The starting design is a 112-residue nanobody modelled against the RNA chaperone Hfq from Enterococcus.

Target: MENRTTERQKAFRPKRPVKRMPNQRELLERKKGQLVKVAFLDGKMVTGTLLEIGKYECLLAVKEKEQPVIVYKHAIKYLY

Starting nanobody: EVQLVESGGGLVQAGGSLRLSCVASGITISRRSMAWYRQPPGNERDWVATIAGNIAFYADSVKGRFTVSRDNAKNTLYLQMNSLEPEDTATYYCWDERSQIWGQGTLVTVSS

Predicted structure:
Amino acid sequence: MENRTTERQKAFRPKRPVKRMPNQRELLERKKGQLVKVAFLDGKMVTGTLLEIGKYECLLAVKEKEQPVIVYKHAIKYLY
Amino acid sequence: EVQLVESGGGLVQAGGSLRLSCVASGITISRRSMAWYRQPPGNERDWVATIAGNIAFYADSVKGRFTVSRDNAKNTLYLQMNSLEPEDTATYYCWDERSQIWGQGTLVTVSS
């Protein structure tokens, strides 16, 4: 009984599921554990592994640093 | 030259536990950012856990079940894996952030 409405909606409206464009947070989450390059508004760049994503900041493991580096999102021009 | 050698993989039943080891040479691992990744059969390599300084970070899928740690006297990184699920089946790799070097991998197979 609980599946009939869902199945009828799929059957009577056979459309590709709407794939919403991911927002900035979703794109960042896909990069957790990956090596990223962060370009800052002042023109400097940092390369590191993305460890964690907070509301205002990201934490990176950076080659020459023993502790996680805090990167504030408002200072980022772009990331790849 | 930096070398990382993983061991401790094997066949284990779901719900079981396993501890992986990664013995390092050519570096001293204390306080370094080091990580575990895994590659399930036919899939891409996924991040599992990182220890940086004395702080550990985990992928959501393993949080609460896996623990990354190190023994500085043995120059060895560990991954304690508890409550193993068939989806944890993968080749597990050790990785050092500073040298950008991978180990050879150790296979973990979790059967139902």

Numbering runs sequentially along each chain, with no antibody scheme. All structures and changes in binding here come from computation, not experiment.

The nanobody sits across Hfq's strands and neighbouring loops. In CDR2, Phe57 rests on the target's Leu51, Glu52, Leu59 and Pro68, while Gly53 hydrogen-bonds backbone to backbone with the target's Glu66. In CDR3, Glu97 hydrogen-bonds to Hfq's Thr49, and the framework's Tyr37 and Trp47 meet the target around Gly33. Every mutation is in the nanobody, and each variant is built on and compared with the incumbent, the best design so far.

Is E97Q with Q100M beneficial, detrimental or neutral? Beneficial, by prediction, so this pair of CDR3 mutations makes the new incumbent. Gln97 keeps glutamate's contacts with the target's Thr49 and Ala61 and adds a hydrogen bond to the Ala61 backbone, plausibly because an amide can donate where a carboxylate only accepts. Met100, like the glutamine before it, just grazes the target's Leu35. The two arrive together, so neither can claim the gain yet.

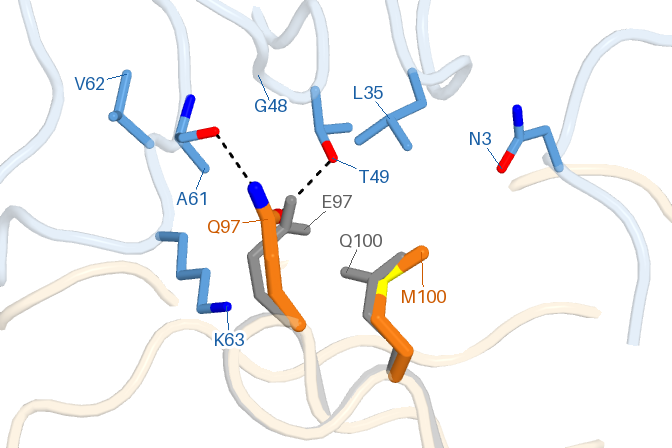
E97Q and Q100M near Hfq's Leu35, Thr49 and Ala61, with old side chains in gray, new ones in orange and target residues in blue. Each close-up shows one of several predicted models, with close polar atoms joined by dashes; the text goes by what most predictions agree on, which may be fewer bonds.

Does Y58F make the nanobody a weaker binder? No, it is predicted to be about equivalent, and the incumbent stays. With or without its hydroxyl, this CDR2 ring only brushes the target's Lys32. Met100 settles against Hfq's Leu35, to no evident benefit.

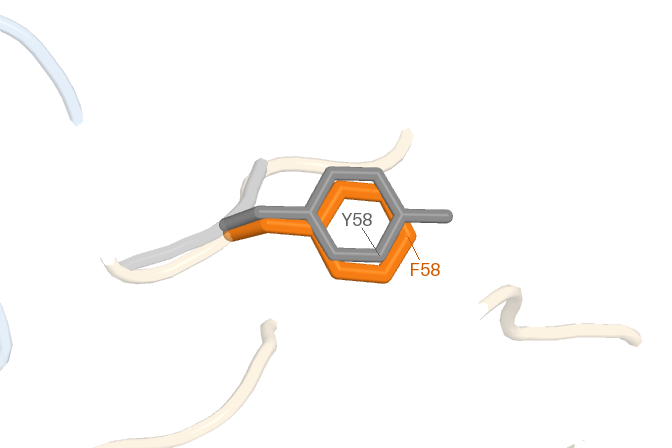
Y58F, with no target residue close enough to draw.

What do R31K, R32E, A52V and A56G together do to the strength of the complex? They strengthen it in the model, and all four are carried forward. In CDR2, Ala52 touched only the target's Pro68, whereas the branched Val52 also reaches Ala61 and Gln67. In CDR1, Lys31 gives up arginine's salt bridge to the target's Glu66, while positions 32 and 56 make no steady contact before or after. The nanobody's Arg98 gains a hydrogen bond to the backbone of Hfq's Lys63. Better packing by valine is a reasonable explanation, though it is not isolated.

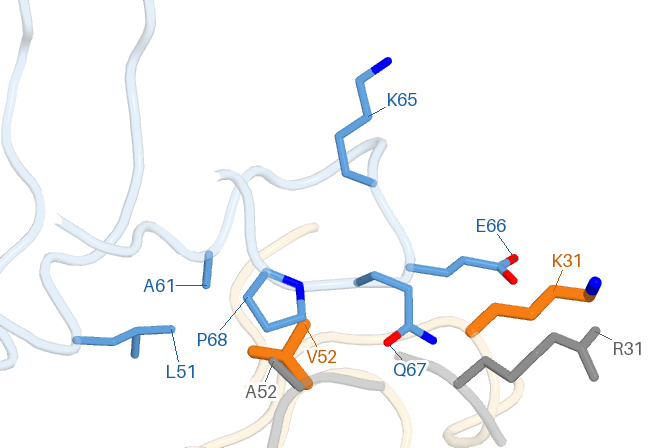
A52V and R31K beside Hfq's Ala61, Glu66, Gln67 and Pro68.

Which label fits W95Y: beneficial, detrimental or neutral? Detrimental, with a large predicted loss. Trp95 in CDR3 lightly touches the target's Leu35 and Thr49, and the smaller tyrosine holds on to neither. Such faint contacts hardly explain the drop, so the tryptophan may also support the loop's shape.

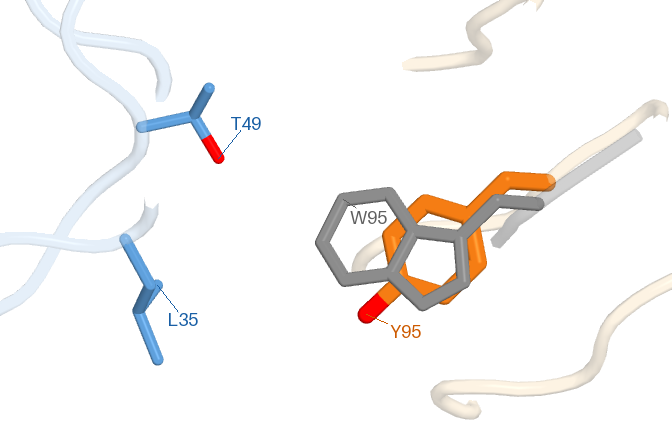
W95Y next to Hfq's Leu35 and Thr49.

Would S33Y with Q97H weaken binding? Yes, the computed binding is much weaker. Ser33 in CDR1 only skims the target, while Tyr33 packs against Hfq's Ala61 and Val62 and hydrogen-bonds to the backbone of Val62 and Lys65. His97 keeps the bond to the target's Thr49 but loses the one to Ala61. The nanobody's Val52, Gly53 and Ile55 all lose contacts, suggesting that the new rings gain their footing at CDR2's expense.

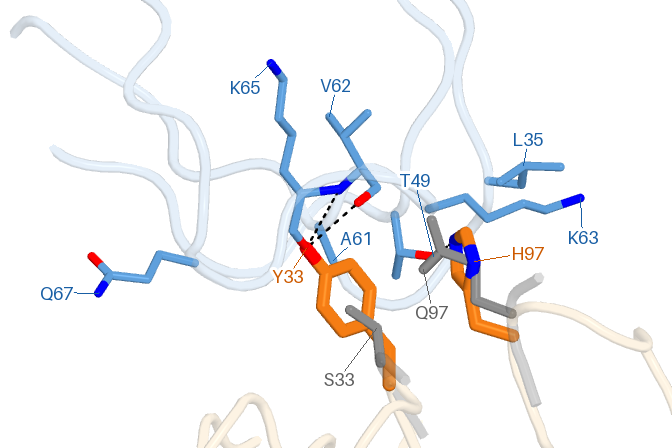
Q97H and S33Y among Hfq's Thr49, Ala61, Val62, Lys63 and Lys65.

How does G53R affect the strength of the complex? It is predicted to weaken it greatly. Arginine forms a salt bridge with the target's Glu66, but glycine's backbone hydrogen bond to that residue disappears, as does the bond from Arg98 to Hfq's Lys63. An exposed charge pair seems a poor trade for close contact between main chains.

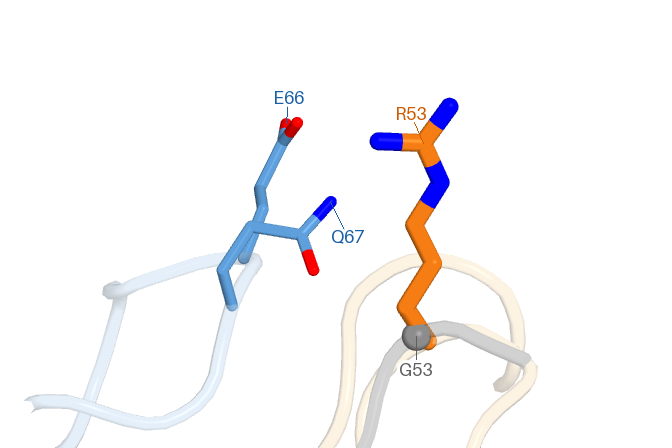
G53R near Hfq's Glu66 and Gln67, with the old binder laid onto the new pose.

Is G53F at the same spot helpful, harmful or neutral? Very harmful, in the model. The ring spreads over the target's Leu51, Ala61 and Glu66 through Pro68, but the backbone bond goes again and the whole nanobody shifts. Its Tyr37, Trp47 and Thr50 lose their original contacts, although others form. With two very different side chains faring badly, position 53 probably needs glycine's small size or flexibility.

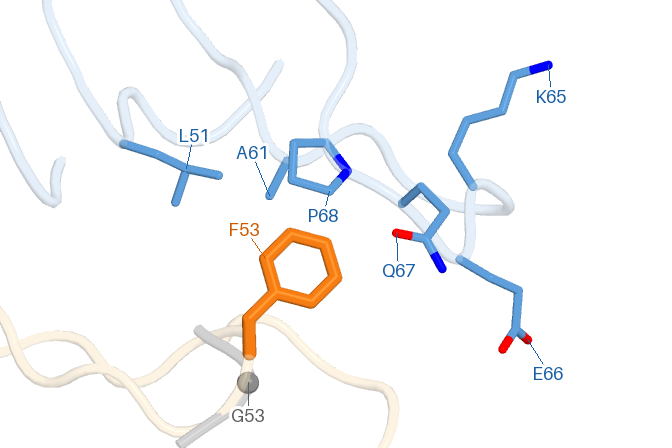
G53F beside Hfq's Leu51, Ala61, Glu66 and Pro68, with the old binder laid onto the new pose.

Is the nanobody a weaker binder with W95F? Yes, it is predicted to be weaker, though by less than with tyrosine. Phenylalanine also loses the light touch on the target's Leu35 and Thr49. Being aromatic is apparently not enough here, and tryptophan's larger ring system may be what counts.

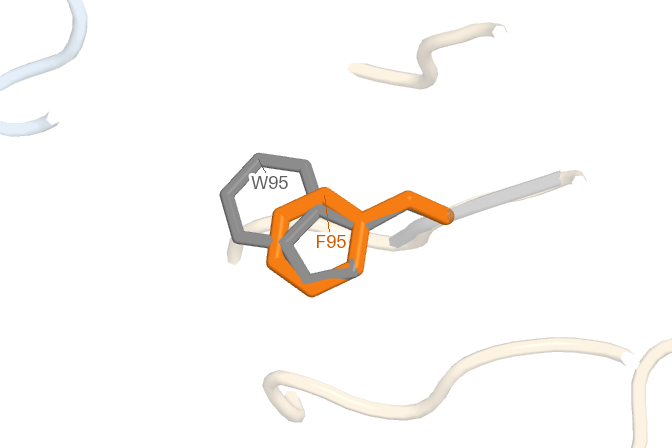
W95F, with the old binder laid onto the new pose and no target residue close enough to draw.

What happens to the complex with K31R and Q97W? Its predicted strength falls sharply. The model cannot place this variant with confidence, so there are no new contacts to read. Arg31 was accommodated in the starting design, which makes the bulky tryptophan, replacing glutamine's hydrogen bonds to the target's Thr49 and Ala61, the likelier cause.

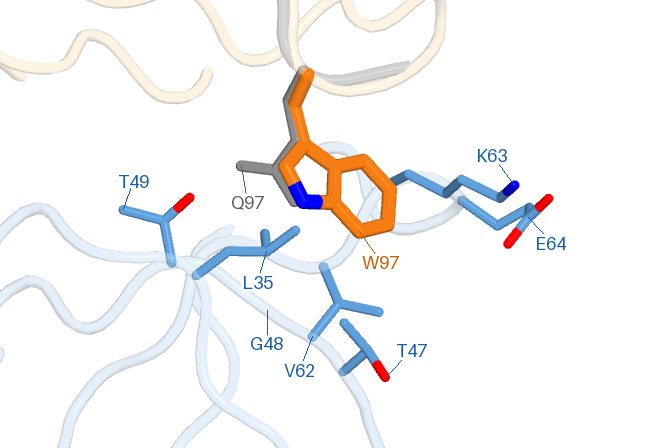
Q97W overlaid on the incumbent's pose, near Hfq's Leu35, Thr49, Val62 and Lys63.

Should F57I with R98T be called beneficial, detrimental or neutral? Detrimental, by a wide computed margin. Ile57 still meets the target's Leu51 and Glu52 but misses Leu59 and Pro68, which the phenyl ring covered. Thr98 packs against Hfq's Lys63 without arginine's hydrogen bond to its backbone, and the nanobody's Gly53 loses its backbone bond too. Either mutation could be responsible.

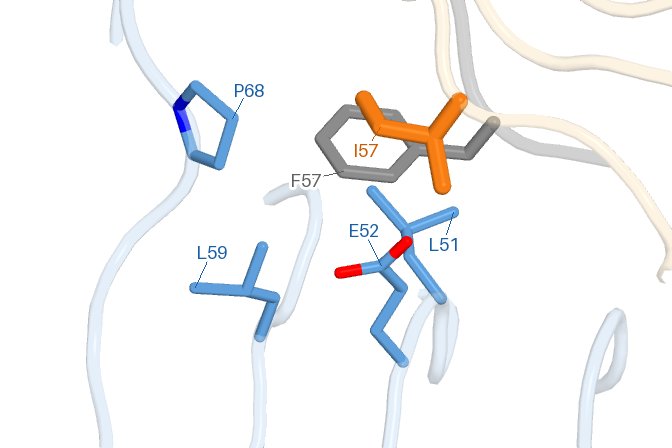
F57I facing Hfq's Leu51, Glu52, Leu59 and Pro68.

Does Q97G leave a weaker binder? Yes, a far weaker one by prediction. Removing the side chain removes the hydrogen bonds to the target's Thr49 and Ala61 and the packing on Leu35 and Ala61, leaving a glancing contact with Lys63. Neighbouring Arg98 also loses its hydrogen bond. Glutamine looks like an anchor for CDR3.

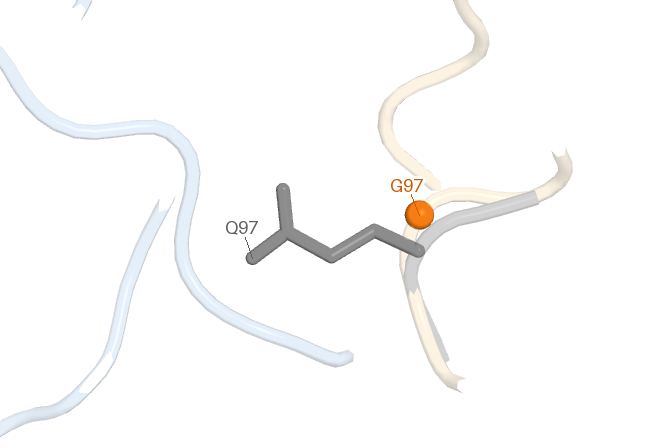
Q97G, with the old binder laid onto the new pose and no target residue close enough to draw.

What does Q97E, a return to the starting residue, do to binding strength? It lowers it greatly in the model. Glutamate keeps the bond to the target's Thr49 but loses the Ala61 backbone bond and the packing around it, and the nanobody's Val52 and Arg98 also lose contacts. The two side chains are nearly the same shape, so the neutral, hydrogen-donating amide appears to be what matters. That suggests E97Q contributed to the first variant's gain.

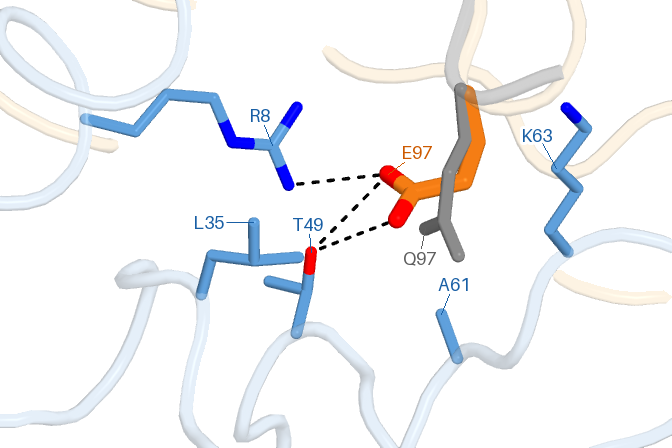
Q97E near Hfq's Leu35, Thr49, Ala61 and Lys63, with the old binder laid onto the new pose.

Beneficial, detrimental or neutral: which describes S33Y with F57L? Strongly detrimental, as predicted. The nanobody moves, with Leu57 leaving phenylalanine's patch for the target's Lys32, while Tyr33 now lies on Hfq's Leu51 and Ala61. The framework's Tyr37 and Trp47 change partners, and Thr50 loses the target's Leu51. Added bulk at 33 and a missing ring at 57 may both unseat the pose.

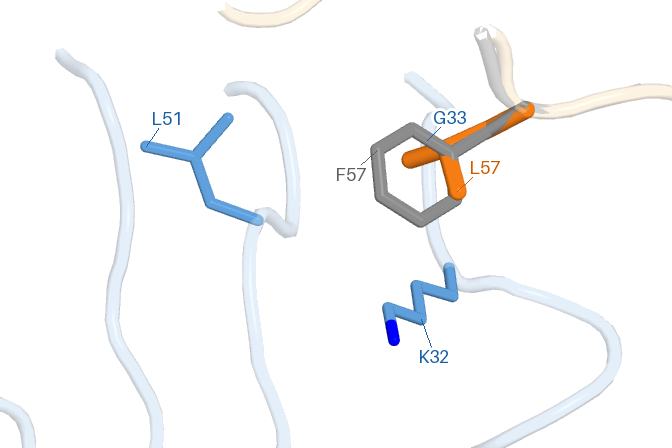
F57L near Hfq's Lys32, Gly33 and Leu51, with the old binder laid onto the new pose.

Do S33F, T50N, G53Y and R98Q together make a weaker binder? Yes, binding is expected to be much weaker, and no reliable pose emerges. The mutations put rings at two small positions, make Thr50 more polar where it meets the target's Leu51, and shorten Arg98. Losing Gly53 was already costly on its own, but blame cannot be divided here.

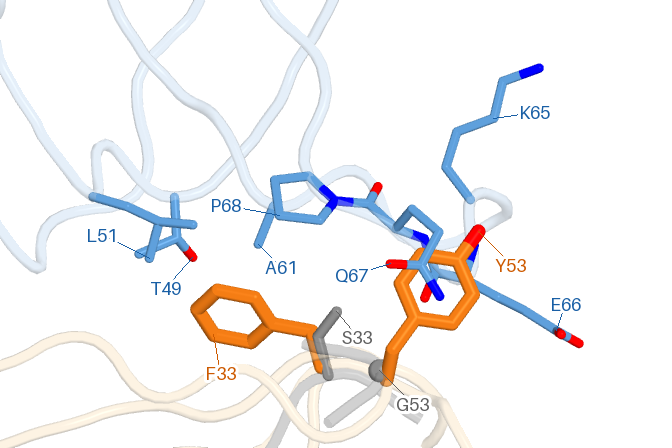
G53Y and S33F overlaid on the incumbent's pose, near Hfq's Leu51, Ala61, Glu66 and Pro68.

What do W95S and Q97Y do to the complex? They weaken it substantially in the prediction. Ser95 has no steady hold on the target. Tyr97 packs along Hfq's Ala61 to Lys63 and hydrogen-bonds to the Lys63 backbone and, through its own backbone, to Thr49, but the Ala61 bond is gone. Arg98 loses its hydrogen bond and sits near the target's like-charged Lys63, while Val52 and Gly53 lose contacts. The new interactions apparently cannot make up for those displaced.

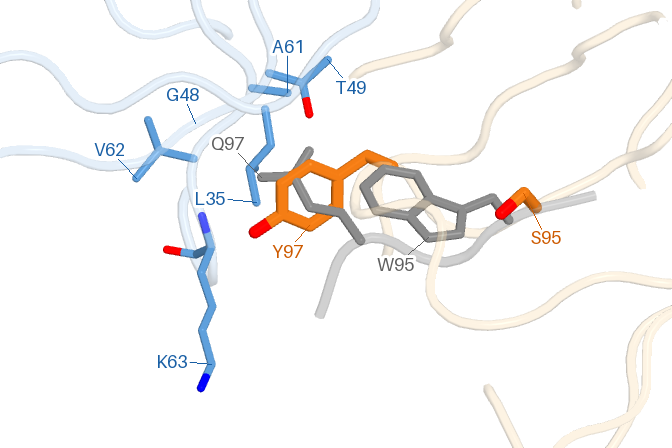
Q97Y and W95S near Hfq's Leu35, Thr49, Ala61, Val62 and Lys63.

Is F57I by itself beneficial, detrimental or neutral? Detrimental, with a steep computed drop and no trustworthy pose. This mutation can therefore do great damage without R98T. Isoleucine is hydrophobic too, but it probably lacks the broad, flat face needed to span the target's Leu51, Leu59 and Pro68.

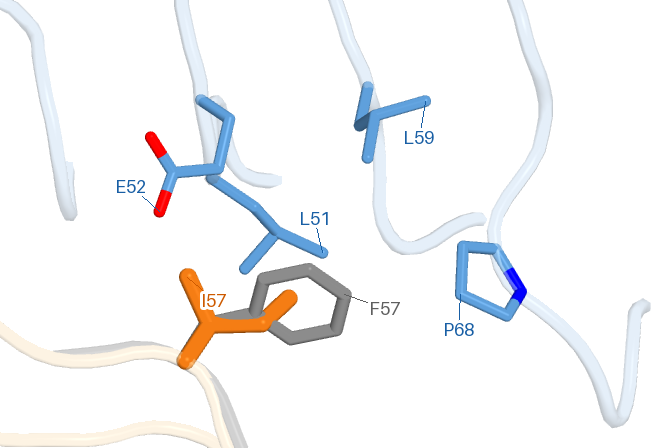
F57I overlaid on the incumbent's pose, facing Hfq's Leu51, Glu52, Leu59 and Pro68.

Would T50I with F57L weaken the binder? Yes, considerably, according to the model, which again cannot settle on a pose. Both original residues pack against the target's Leu51. The result fits the other replacements of Phe57, but says little about Ile50 alone.

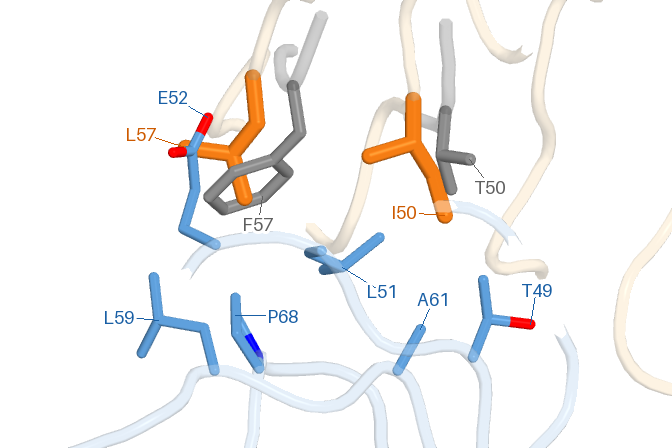
F57L and T50I near Hfq's Thr49, Leu51, Leu59 and Pro68.

What does S33A do to the strength of the complex? It is predicted to strengthen it, and this variant becomes the incumbent. Serine skimmed the target's Ala61 and Lys65, and alanine skims only Ala61. The gains lie next door, where Lys31 packs against Hfq's Glu66, and Glu32 packs against Hfq's Glu64 and hydrogen-bonds to its backbone. Arg98 lets go of the target's Lys63, so that contact appears dispensable. Dropping the hydroxyl may let CDR1 settle closer.

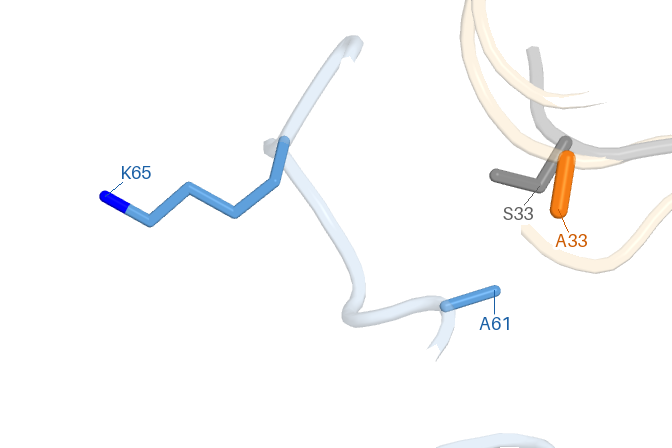
S33A beside Hfq's Ala61 and Lys65.

That variant is the best overall, with a confidently modelled interface and far better predicted binding than the start. It carries R31K, R32E, S33A, A52V, A56G, E97Q and Q100M.

Final nanobody: EVQLVESGGGLVQAGGSLRLSCVASGITISKEAMAWYRQPPGNERDWVATIVGNIGFYADSVKGRFTVSRDNAKNTLYLQMNSLEPEDTATYYCWDQRSMIWGQGTLVTVSS

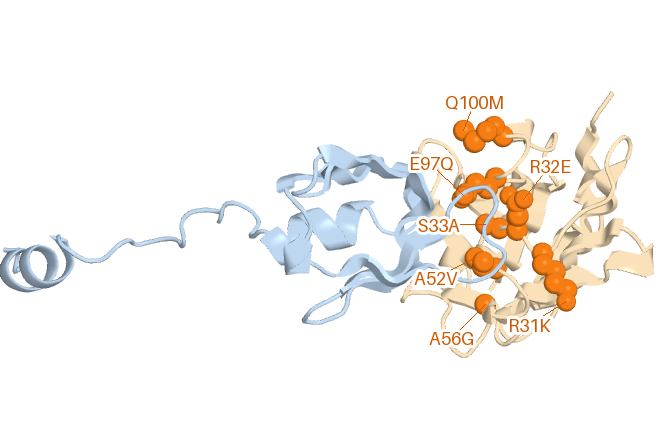
The final complex, with Hfq in pale blue, the nanobody in pale orange and side chains that differ from the start as orange spheres.

So what does Hfq want from a binder? The predictions favor a phenyl ring at 57 over the target's Leu51, Leu59 and Pro68, glycine at 53 for a backbone bond to the target's Glu66, and glutamine at 97 to hydrogen-bond with Hfq's Thr49 and Ala61. They also favor tryptophan at 95, beside the target's Leu35, and a small nonpolar residue at 33. Val52 and Met100 add hydrophobic packing, though neither was tested alone, and the unchanged Tyr37 and Trp47 hold the target around Gly33.

The predictions argue against side chains at 53, smaller residues at 95, aliphatic substitutes at 57 and anything else tried at 97. Rings at 33 also fare poorly, though they appear only alongside other mutations. Above all, avoid buying new side-chain contacts at the cost of the backbone hydrogen bonds to the target's Ala61 and Glu66.